The target is the bacterial arsenate reductase ArsC: MPGAPRVLFVCVENSCRSQLAEAFAIIHGDSMIEAKSAGSQPAGAINPKAAESMRELGYDLRSHRSKPLSSVLDTDYDIVVSMGCGDDLAAIRTEEVVTWDIPDPKQMNIDDFREVRDLIESQVKSLIAELSRGEEIED

The starting nanobody, numbered sequentially along its chain: DVQLQASGGGSVQAGGSLRLSCVASQNISRFFSMGWYRQVPGSQRERVALIAKRFTEYAGSVEGRFTISRDNAKNSIYLQMNNLKPEDSAVYYCRANSLRPYWGQGTQVTVSS

Here is the predicted structure of the unmutated complex.
């Protein structure tokens, strides 16, 4: 069979929400999924609170990059997850597009930022469970 | 299989208020987030308000005038809309977010000058 399902996480800047989602997909997905992220208007840098909040979990976001959508067009995706309003995803080849409405944590203090991080982790774990065809019960 | 029933739309003069309700067929604590969206013919749906745990987020055009709230005991979310303007006229939809979204049927809000 072909390799693991391919997932793309997209937000506007690719500095926060989509980077957190990609990181959690790497942490929890192991060999079960391939994950990337990109931005429709990439910031060019990782949000410092995102980097700090993930360092607390033992994950180094400094290895990640804020990237444009053009950098991820060479792959066919099984699912694209949009985490921002108004993204134009027409150039992305994918079987399915879903939208996760998640509060923008960019202006939140670090404690509130951690809460949004944890929401994203929970949703990514649910996605991985569905893609692996486990018998997990939905929340 | 989740059903969402939106209600509370109607006609009101500018400056007036309306309260929209959305009742879910399942426990709403199961959803990652819930929200209200609106659509004017010929345009894409616009997110108006979002609630996730204790966090709320509003479109700039409605901030200070609209309030989203949640009542887990009644499996419901609400949108209190105050100081309504003609540009708030639209079909309003509730949405529940899990791995994939669930949409309610629309309820029409019409604000006349």
């Amino acid at each position: 069979m072909p390799g693991a399902p391919r997932v793309l996480f997209v937000c506007v800047e690719n500095s926060c929400r989509s980077q957190l989602a990609e990181a959690f997909a790497i942490i929890h997905g192991d060999s079960m999924i391939e994950a990337k992220s990109a931005g429709s208007q990439p910031a060019g840098a990782i949000n410092p609170k995102a980097a700090e909040s993930m360092r607390e979990l033992g994950y180094d976001l400094r290895s990640h990059r804020s990237k444009p959508l053009s950098s991820v067009l060479d792959t066919d995706y099984d699912i694209v997850v949009s985490m921002g309003c108004g993204d134009d995803l027409a150039a992305i080849r994918t079987e399915e597009v879903v939208t996760w409405d998640i509060p923008d944590p960019k202006q939140m203090n670090i404690d509130d930022f951690r809460e949004v991080r944890d929401l994203i982790e929970s949703q990514v774990k649910s996605l991985i469970a569905e893609l692996s065809r486990g018998e997990e019960i939905e929340d | 299989d989740v059903q969402l029933q939106a209600s509370g739309g109607g006609s009101v003069q500018a400056g007036g208020s309306l309260r929209l309700s959305c009742v879910a067929s399942q426990n709403i604590s199961r959803f990652f987030s819930m929200g209200w969206y609106r659509q004017v013919p010929g345009s894409q749906r616009e997110r108006v308000a979002l609630i996730a745990k204790r966090f709320t987020e509003y479109a700039g055009s409605v901030e200070g005038r609209f309030t989203i709230s949640r009542d887990n005991a009644k499996n419901s979310i609400y949108l209190q809309m105050n100081n309504l303007k003609p540009e708030d006229s639209a079909v309003y939809y509730c949405r529940a977010n899990s791995l994939r979204p669930y949409w309610g049927q629309g309820t029409q809000v019409t604000v006349s000058s």

All structures and outcomes here come from computation, not from laboratory measurement.

Q: Does R30K+R54K make the starting nanobody a better predicted binder?

A: Yes, and this candidate becomes the incumbent, the design to beat. In CDR2, K54 keeps arginine's salt bridges to the target's helical D112 and E115, an acidic pair suited to either positive side chain. Position 30 in CDR1 has no lasting contact before or after. The binder's E57 and N97 newly touch the target's P103 and D101, respectively, but neither replacement's own contacts explain the gain.

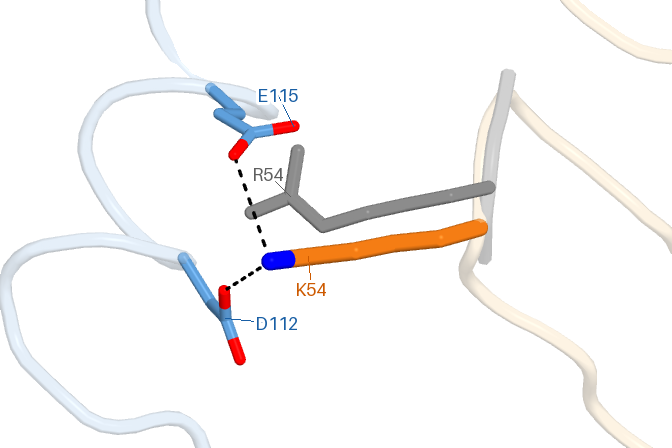
R54K beside the target's D112 and E115, with the old side chain gray, the new one orange and target residues blue. Here and below, any dashes link polar atoms that lie close in one sampled model; some don't hold up in repeat predictions, and the text doesn't count them.

Q: Is A52V+K53F+P101S predicted to strengthen or weaken binding?

A: It is predicted to strengthen it, and all three replacements carry forward. In CDR2, V52 rests on the target's P103 as alanine did, while F53 replaces lysine against the target's L119, plausibly a better match for that nonpolar side chain. In CDR3, S101 grazes the target's T99, where proline had no stable contact. The binder's N97 gains hydrogen bonds to the backbone of the target's T99 and D101, while its S98 loses one to Q123. No single replacement can be credited.

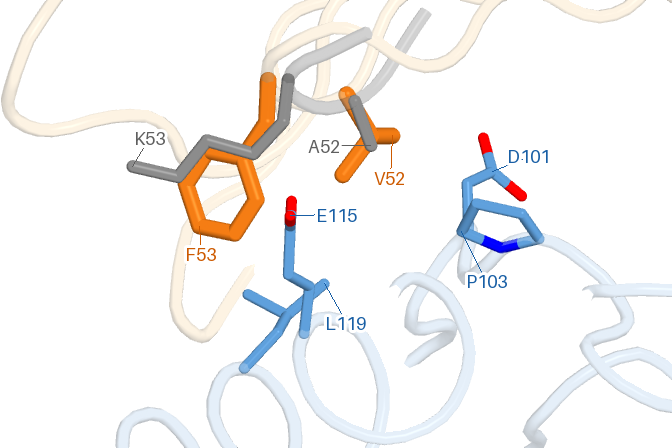
A52V and K53F with the target's D101, P103, E115 and L119.

Q: Does S29P+S98W tend to improve or spoil predicted binding?

A: It tends to improve it, giving a new incumbent. Serine 98 in CDR3 only brushed the target's W100 and Q123. Tryptophan spreads across that strand residue, W100, and the helical Q123, S126, L127 and E130, and adds a backbone hydrogen bond to W100. Position 29 in CDR1 has no steady contact either way, so the broad ring is the likelier cause, though it is not tested alone. Meanwhile the binder's F32 loses contacts and its V52 reaches the target's L119.

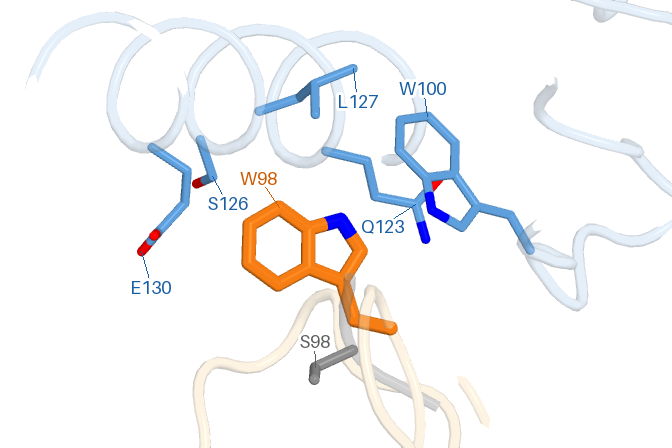
S98W with the target's W100, Q123, S126, L127 and E130.

Q: Would F31W+W98I be preferred over the incumbent for engaging the target?

A: No, the incumbent is predicted to bind far better. In CDR1, W31 keeps phenylalanine's contacts with the target's S122 and Q123, including a backbone hydrogen bond, and trades S126 for L119. I98 holds none of tryptophan's contacts. That lost surface probably matters most, since a short, branched side chain cannot cover as much ground.

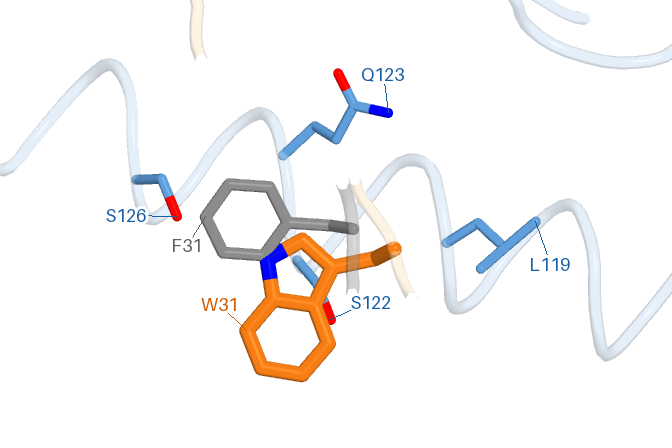
F31W with the target's L119, S122, Q123 and S126.

Q: Does L50R+N97D make the incumbent a better predicted binder?

A: No, a far worse one, with no reliable binding arrangement. In the incumbent, L50 in CDR2 lies against the target's D101, and N97 in CDR3 hydrogen-bonds to D101 and the T99 backbone. Aspartate cannot donate those bonds and may repel D101, while arginine may crowd a site already served by the binder's R47. Both explanations remain guesses.

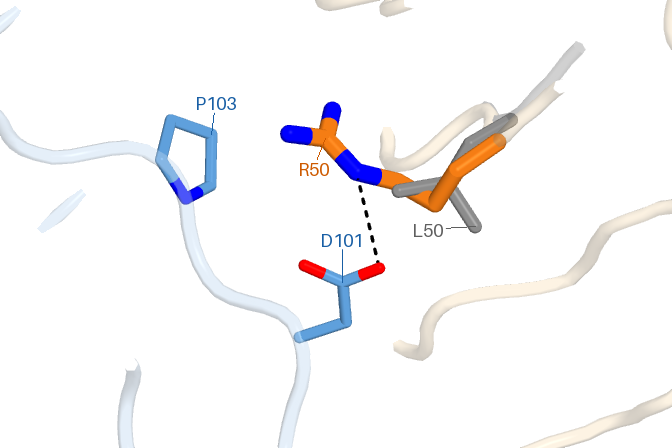
L50R with the target's D101 and P103.

Q: Is S33R+F53W+F55T predicted to strengthen or weaken binding?

A: It is predicted to weaken it greatly, and the candidate cannot be placed with confidence. The incumbent's S33 in CDR1 hydrogen-bonds to the target's D101, its F53 lies on D118 and L119, and its F55 in CDR2 covers P103, M108, D112, E115 and V116. Threonine seems too small for that partly nonpolar patch, and the two bulkier replacements may fit poorly, but their effects cannot be separated.

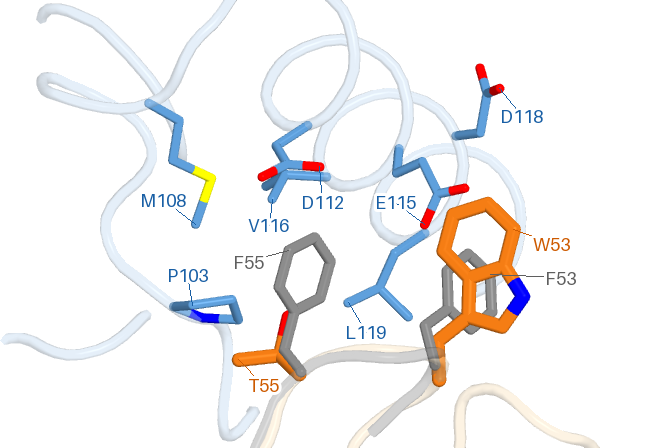
F55T and F53W, overlaid on the incumbent's pose, with the target's P103, M108, D112, E115, V116, D118 and L119.

Q: Does S33Y+F53Y tend to improve or spoil predicted binding?

A: It tends to spoil it badly. Where serine bonded to the target's D101, Y33 bonds to that residue's backbone and also reaches Q123 with another hydrogen bond. Y53 keeps phenylalanine's contacts with the target's D118 and L119 and adds a hydrogen bond to S122. The contacts do not explain the drop: extra hydrogen bonds need not mean a better design.

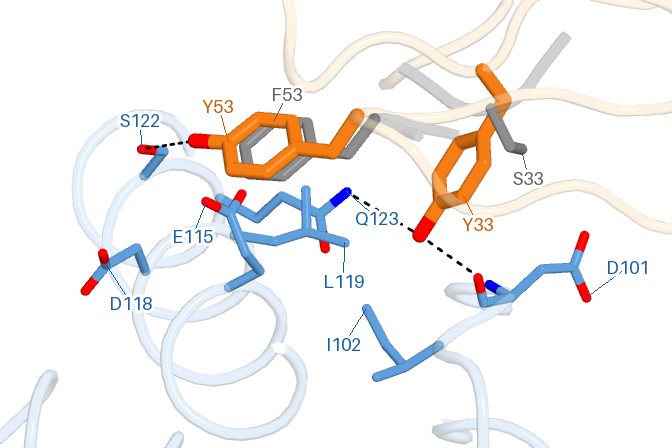
S33Y and F53Y with the target's D101, D118, L119, S122 and Q123.

Q: Would S33Y+N97I be preferred over the incumbent for engaging the target?

A: No, the incumbent has far better predicted binding, and no dependable pose emerges. Both replacements remove small polar partners of the target's D101, and isoleucine's side chain cannot supply asparagine's hydrogen bonds. Y33 still allows a pose in the previous candidate, which suggests that N97I contributes to losing it here.

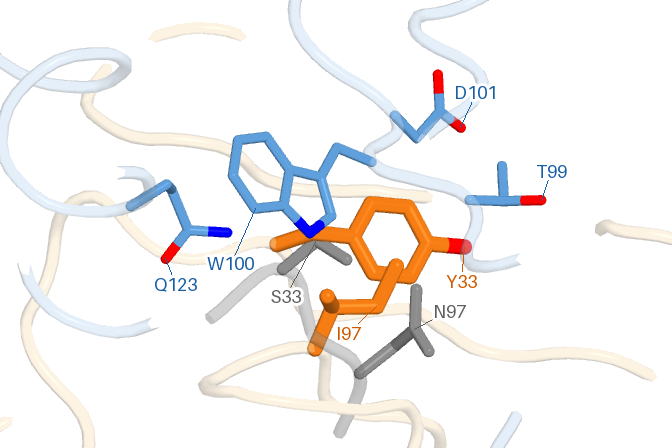
S33Y and N97I with the target's T99, W100, D101 and Q123.

Q: Does L50Y+W98Y make the incumbent a better predicted binder?

A: No, a much worse one. Y50 sits against the target's D101 as leucine did, but Y98 retains no stable contact with the surface tryptophan covered. New helix contacts from the binder's F31 and F32 do not make up the difference. Being aromatic may not be enough at position 98, although L50Y could share the blame.

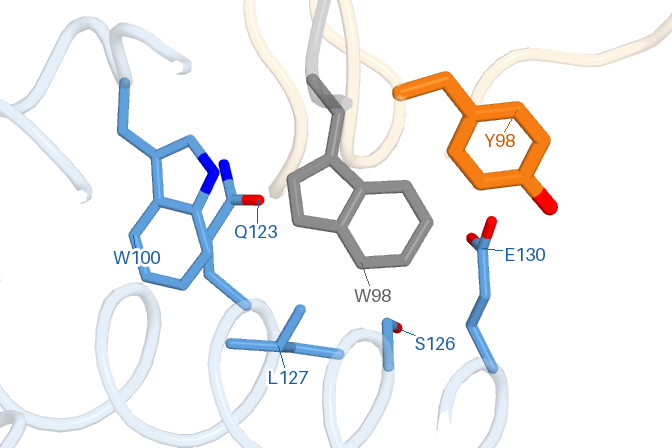
W98Y with the target's W100, Q123, S126, L127 and E130.

Q: Is F31L+N97G predicted to strengthen or weaken binding?

A: It is predicted to weaken it sharply. L31 touches only the target's L119, giving up phenylalanine's contacts with S122, Q123 and S126. G97, with no side chain, loses the hydrogen bonds to the target's T99 and D101 and may loosen CDR3. Helix and strand contacts go together, so either loss could be responsible.

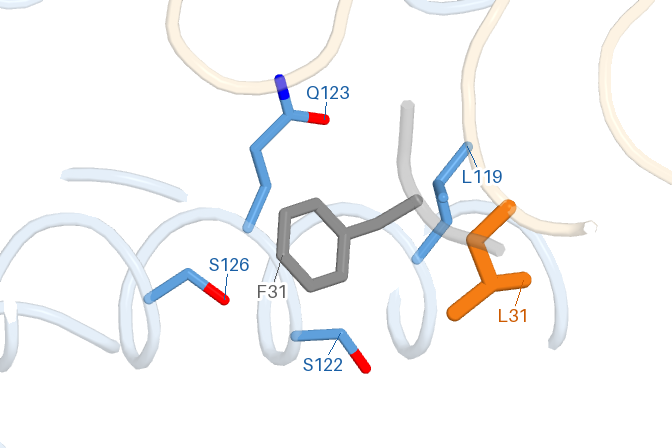
F31L with the target's L119, S122, Q123 and S126.

Q: Does S33N+F53L+W98M tend to improve or spoil predicted binding?

A: It tends to spoil it severely, and the nanobody shifts on the target. N33 loses serine's hydrogen bond and only skims the target's D101. L53 keeps the target's L119 but exchanges D118 for E115. Flexible M98 touches just S122 and Q123, abandoning the target's W100, S126, L127 and E130. The binder's F55 also loses E115 and V116, so the damage appears to spread beyond the replaced positions.

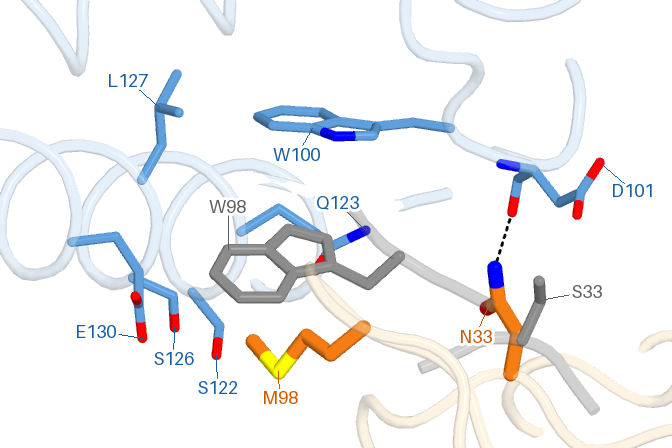
W98M and S33N with the target's W100, D101, Q123, S126, L127 and E130.

Q: Would V52A+W98S be preferred over the incumbent for engaging the target?

A: No, the incumbent is expected to bind far better. Both replacements restore starting residues. A52 touches the target's P103 instead of L119, and S98 again makes only glancing contact with the target's W100 and Q123. The binder's F32 regains contacts without rescuing the result. This supports the value of tryptophan's coverage, though V52A also changes the packing.

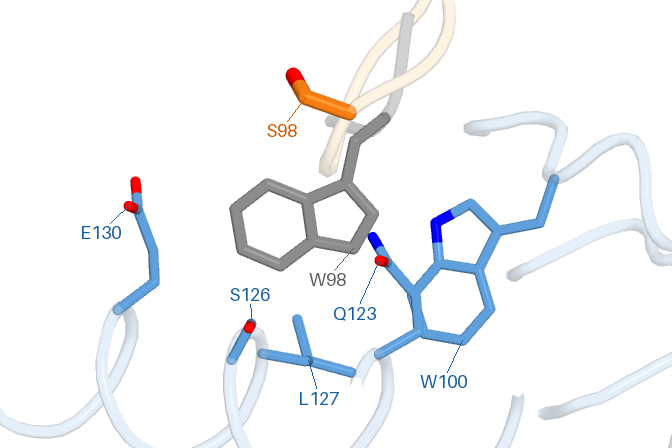
W98S with the target's W100, Q123, S126, L127 and E130.

Q: Does F53L+F55W+L99P make the incumbent a better predicted binder?

A: No, a far worse one. L53 keeps the target's L119 but loses D118, and W55 covers the same residues as phenylalanine. In CDR3, P99 retains leucine's contacts with the target's W100, L127 and E130, adding S126 and a backbone hydrogen bond to W100. These contacts leave the decline unexplained, though proline might strain the loop or the larger ring might fit less well.

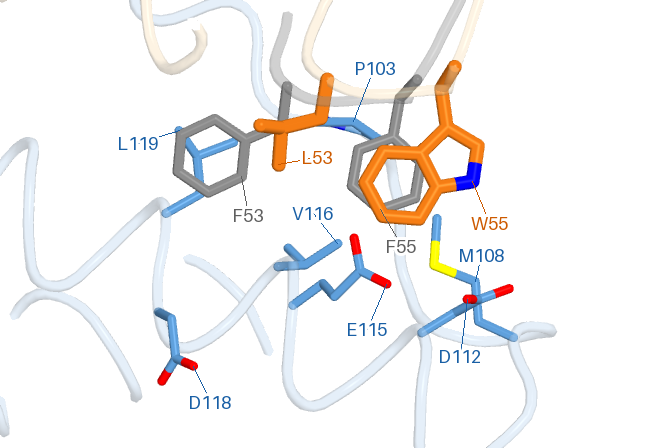
F55W and F53L with the target's P103, M108, D112, E115, V116, D118 and L119.

Q: Is F31Y+F53L predicted to strengthen or weaken binding?

A: Neither; predicted binding stays about the same, and the incumbent remains. Y31 gives up the target's S122, Q123 and S126 and only grazes L119, while L53 no longer holds D118 or L119. The contacts do not explain this tolerance. It hints that these helix contacts are dispensable, and that the other replacements drive the earlier declines involving F53L.

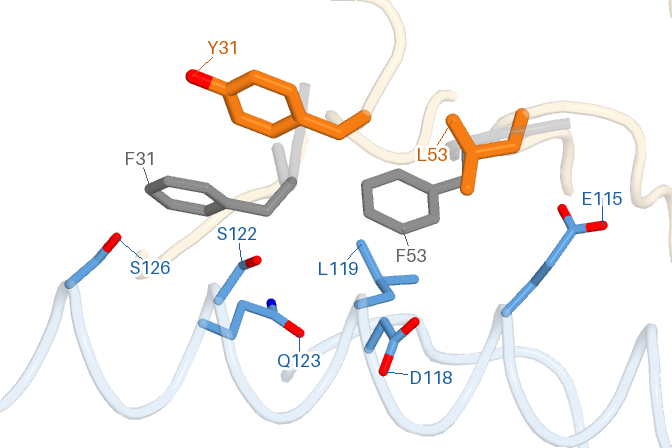
F31Y and F53L with the target's D118, L119, S122, Q123 and S126.

Q: Does N97Y+L99I tend to improve or spoil predicted binding?

A: It tends to spoil it greatly. Y97 loses asparagine's hydrogen bonds and merely brushes the target's T99 and D101. Leucine 99 packed against the target's W100, L127 and E130, whereas I99 makes only faint contact with E96, V98, L127 and E130. The binder's F55 also loses the target's D112 and E115. A bulky ring and an earlier branch point may together unseat CDR3.

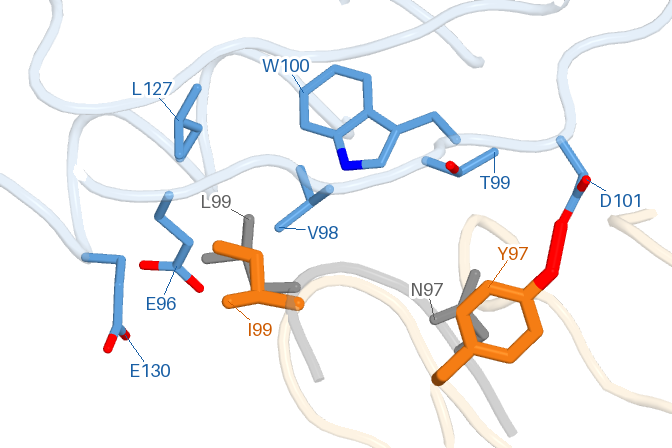
L99I and N97Y with the target's E96, V98, T99, W100, D101, L127 and E130.

The best design overall is the third candidate, carrying S29P+R30K+A52V+K53F+R54K+S98W+P101S. It is predicted to bind far better than the starting nanobody, with a confidently modelled interface.

Its sequence is: DVQLQASGGGSVQAGGSLRLSCVASQNIPKFFSMGWYRQVPGSQRERVALIVFKFTEYAGSVEGRFTISRDNAKNSIYLQMNNLKPEDSAVYYCRANWLRSYWGQGTQVTVSS

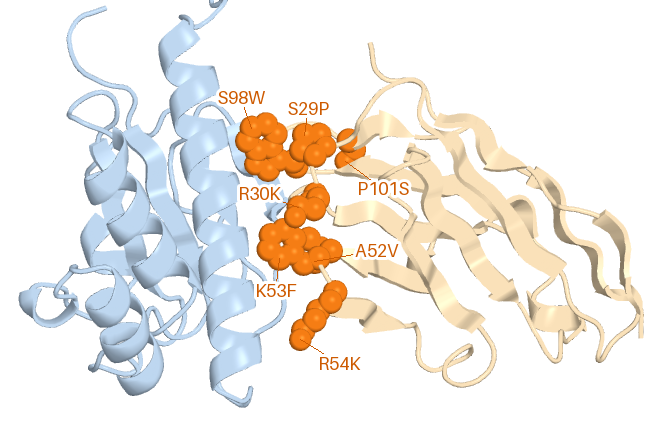
The final complex, with the target pale blue, the binder pale orange and side chains that differ from the start as orange spheres.

For this target, the predictions favor a CDR3 that spans strand and helix, with tryptophan at binder position 98 and leucine at 99 against the target's W100, L127 and E130. Around the target's D101, they favor small hydrogen-bonding side chains, the binder's S33 and N97, supported by L50 and a salt bridge from framework R47. In CDR2, they favor F55 on the target's P103, M108 and V116, a positive residue at 54 near D112 and E115, and nonpolar V52 and F53 beside L119. The binder's F31 lies along the target's S122, Q123 and S126, though tyrosine there is tolerated together with leucine at 53.

The predictions argue against smaller side chains at binder position 98, larger ones at 33, and replacing N97, and they give no encouragement to changing L50, F55 or L99. Because every candidate combines replacements, these preferences are inferences, best supported where several combinations agree, as at positions 33, 97 and 98.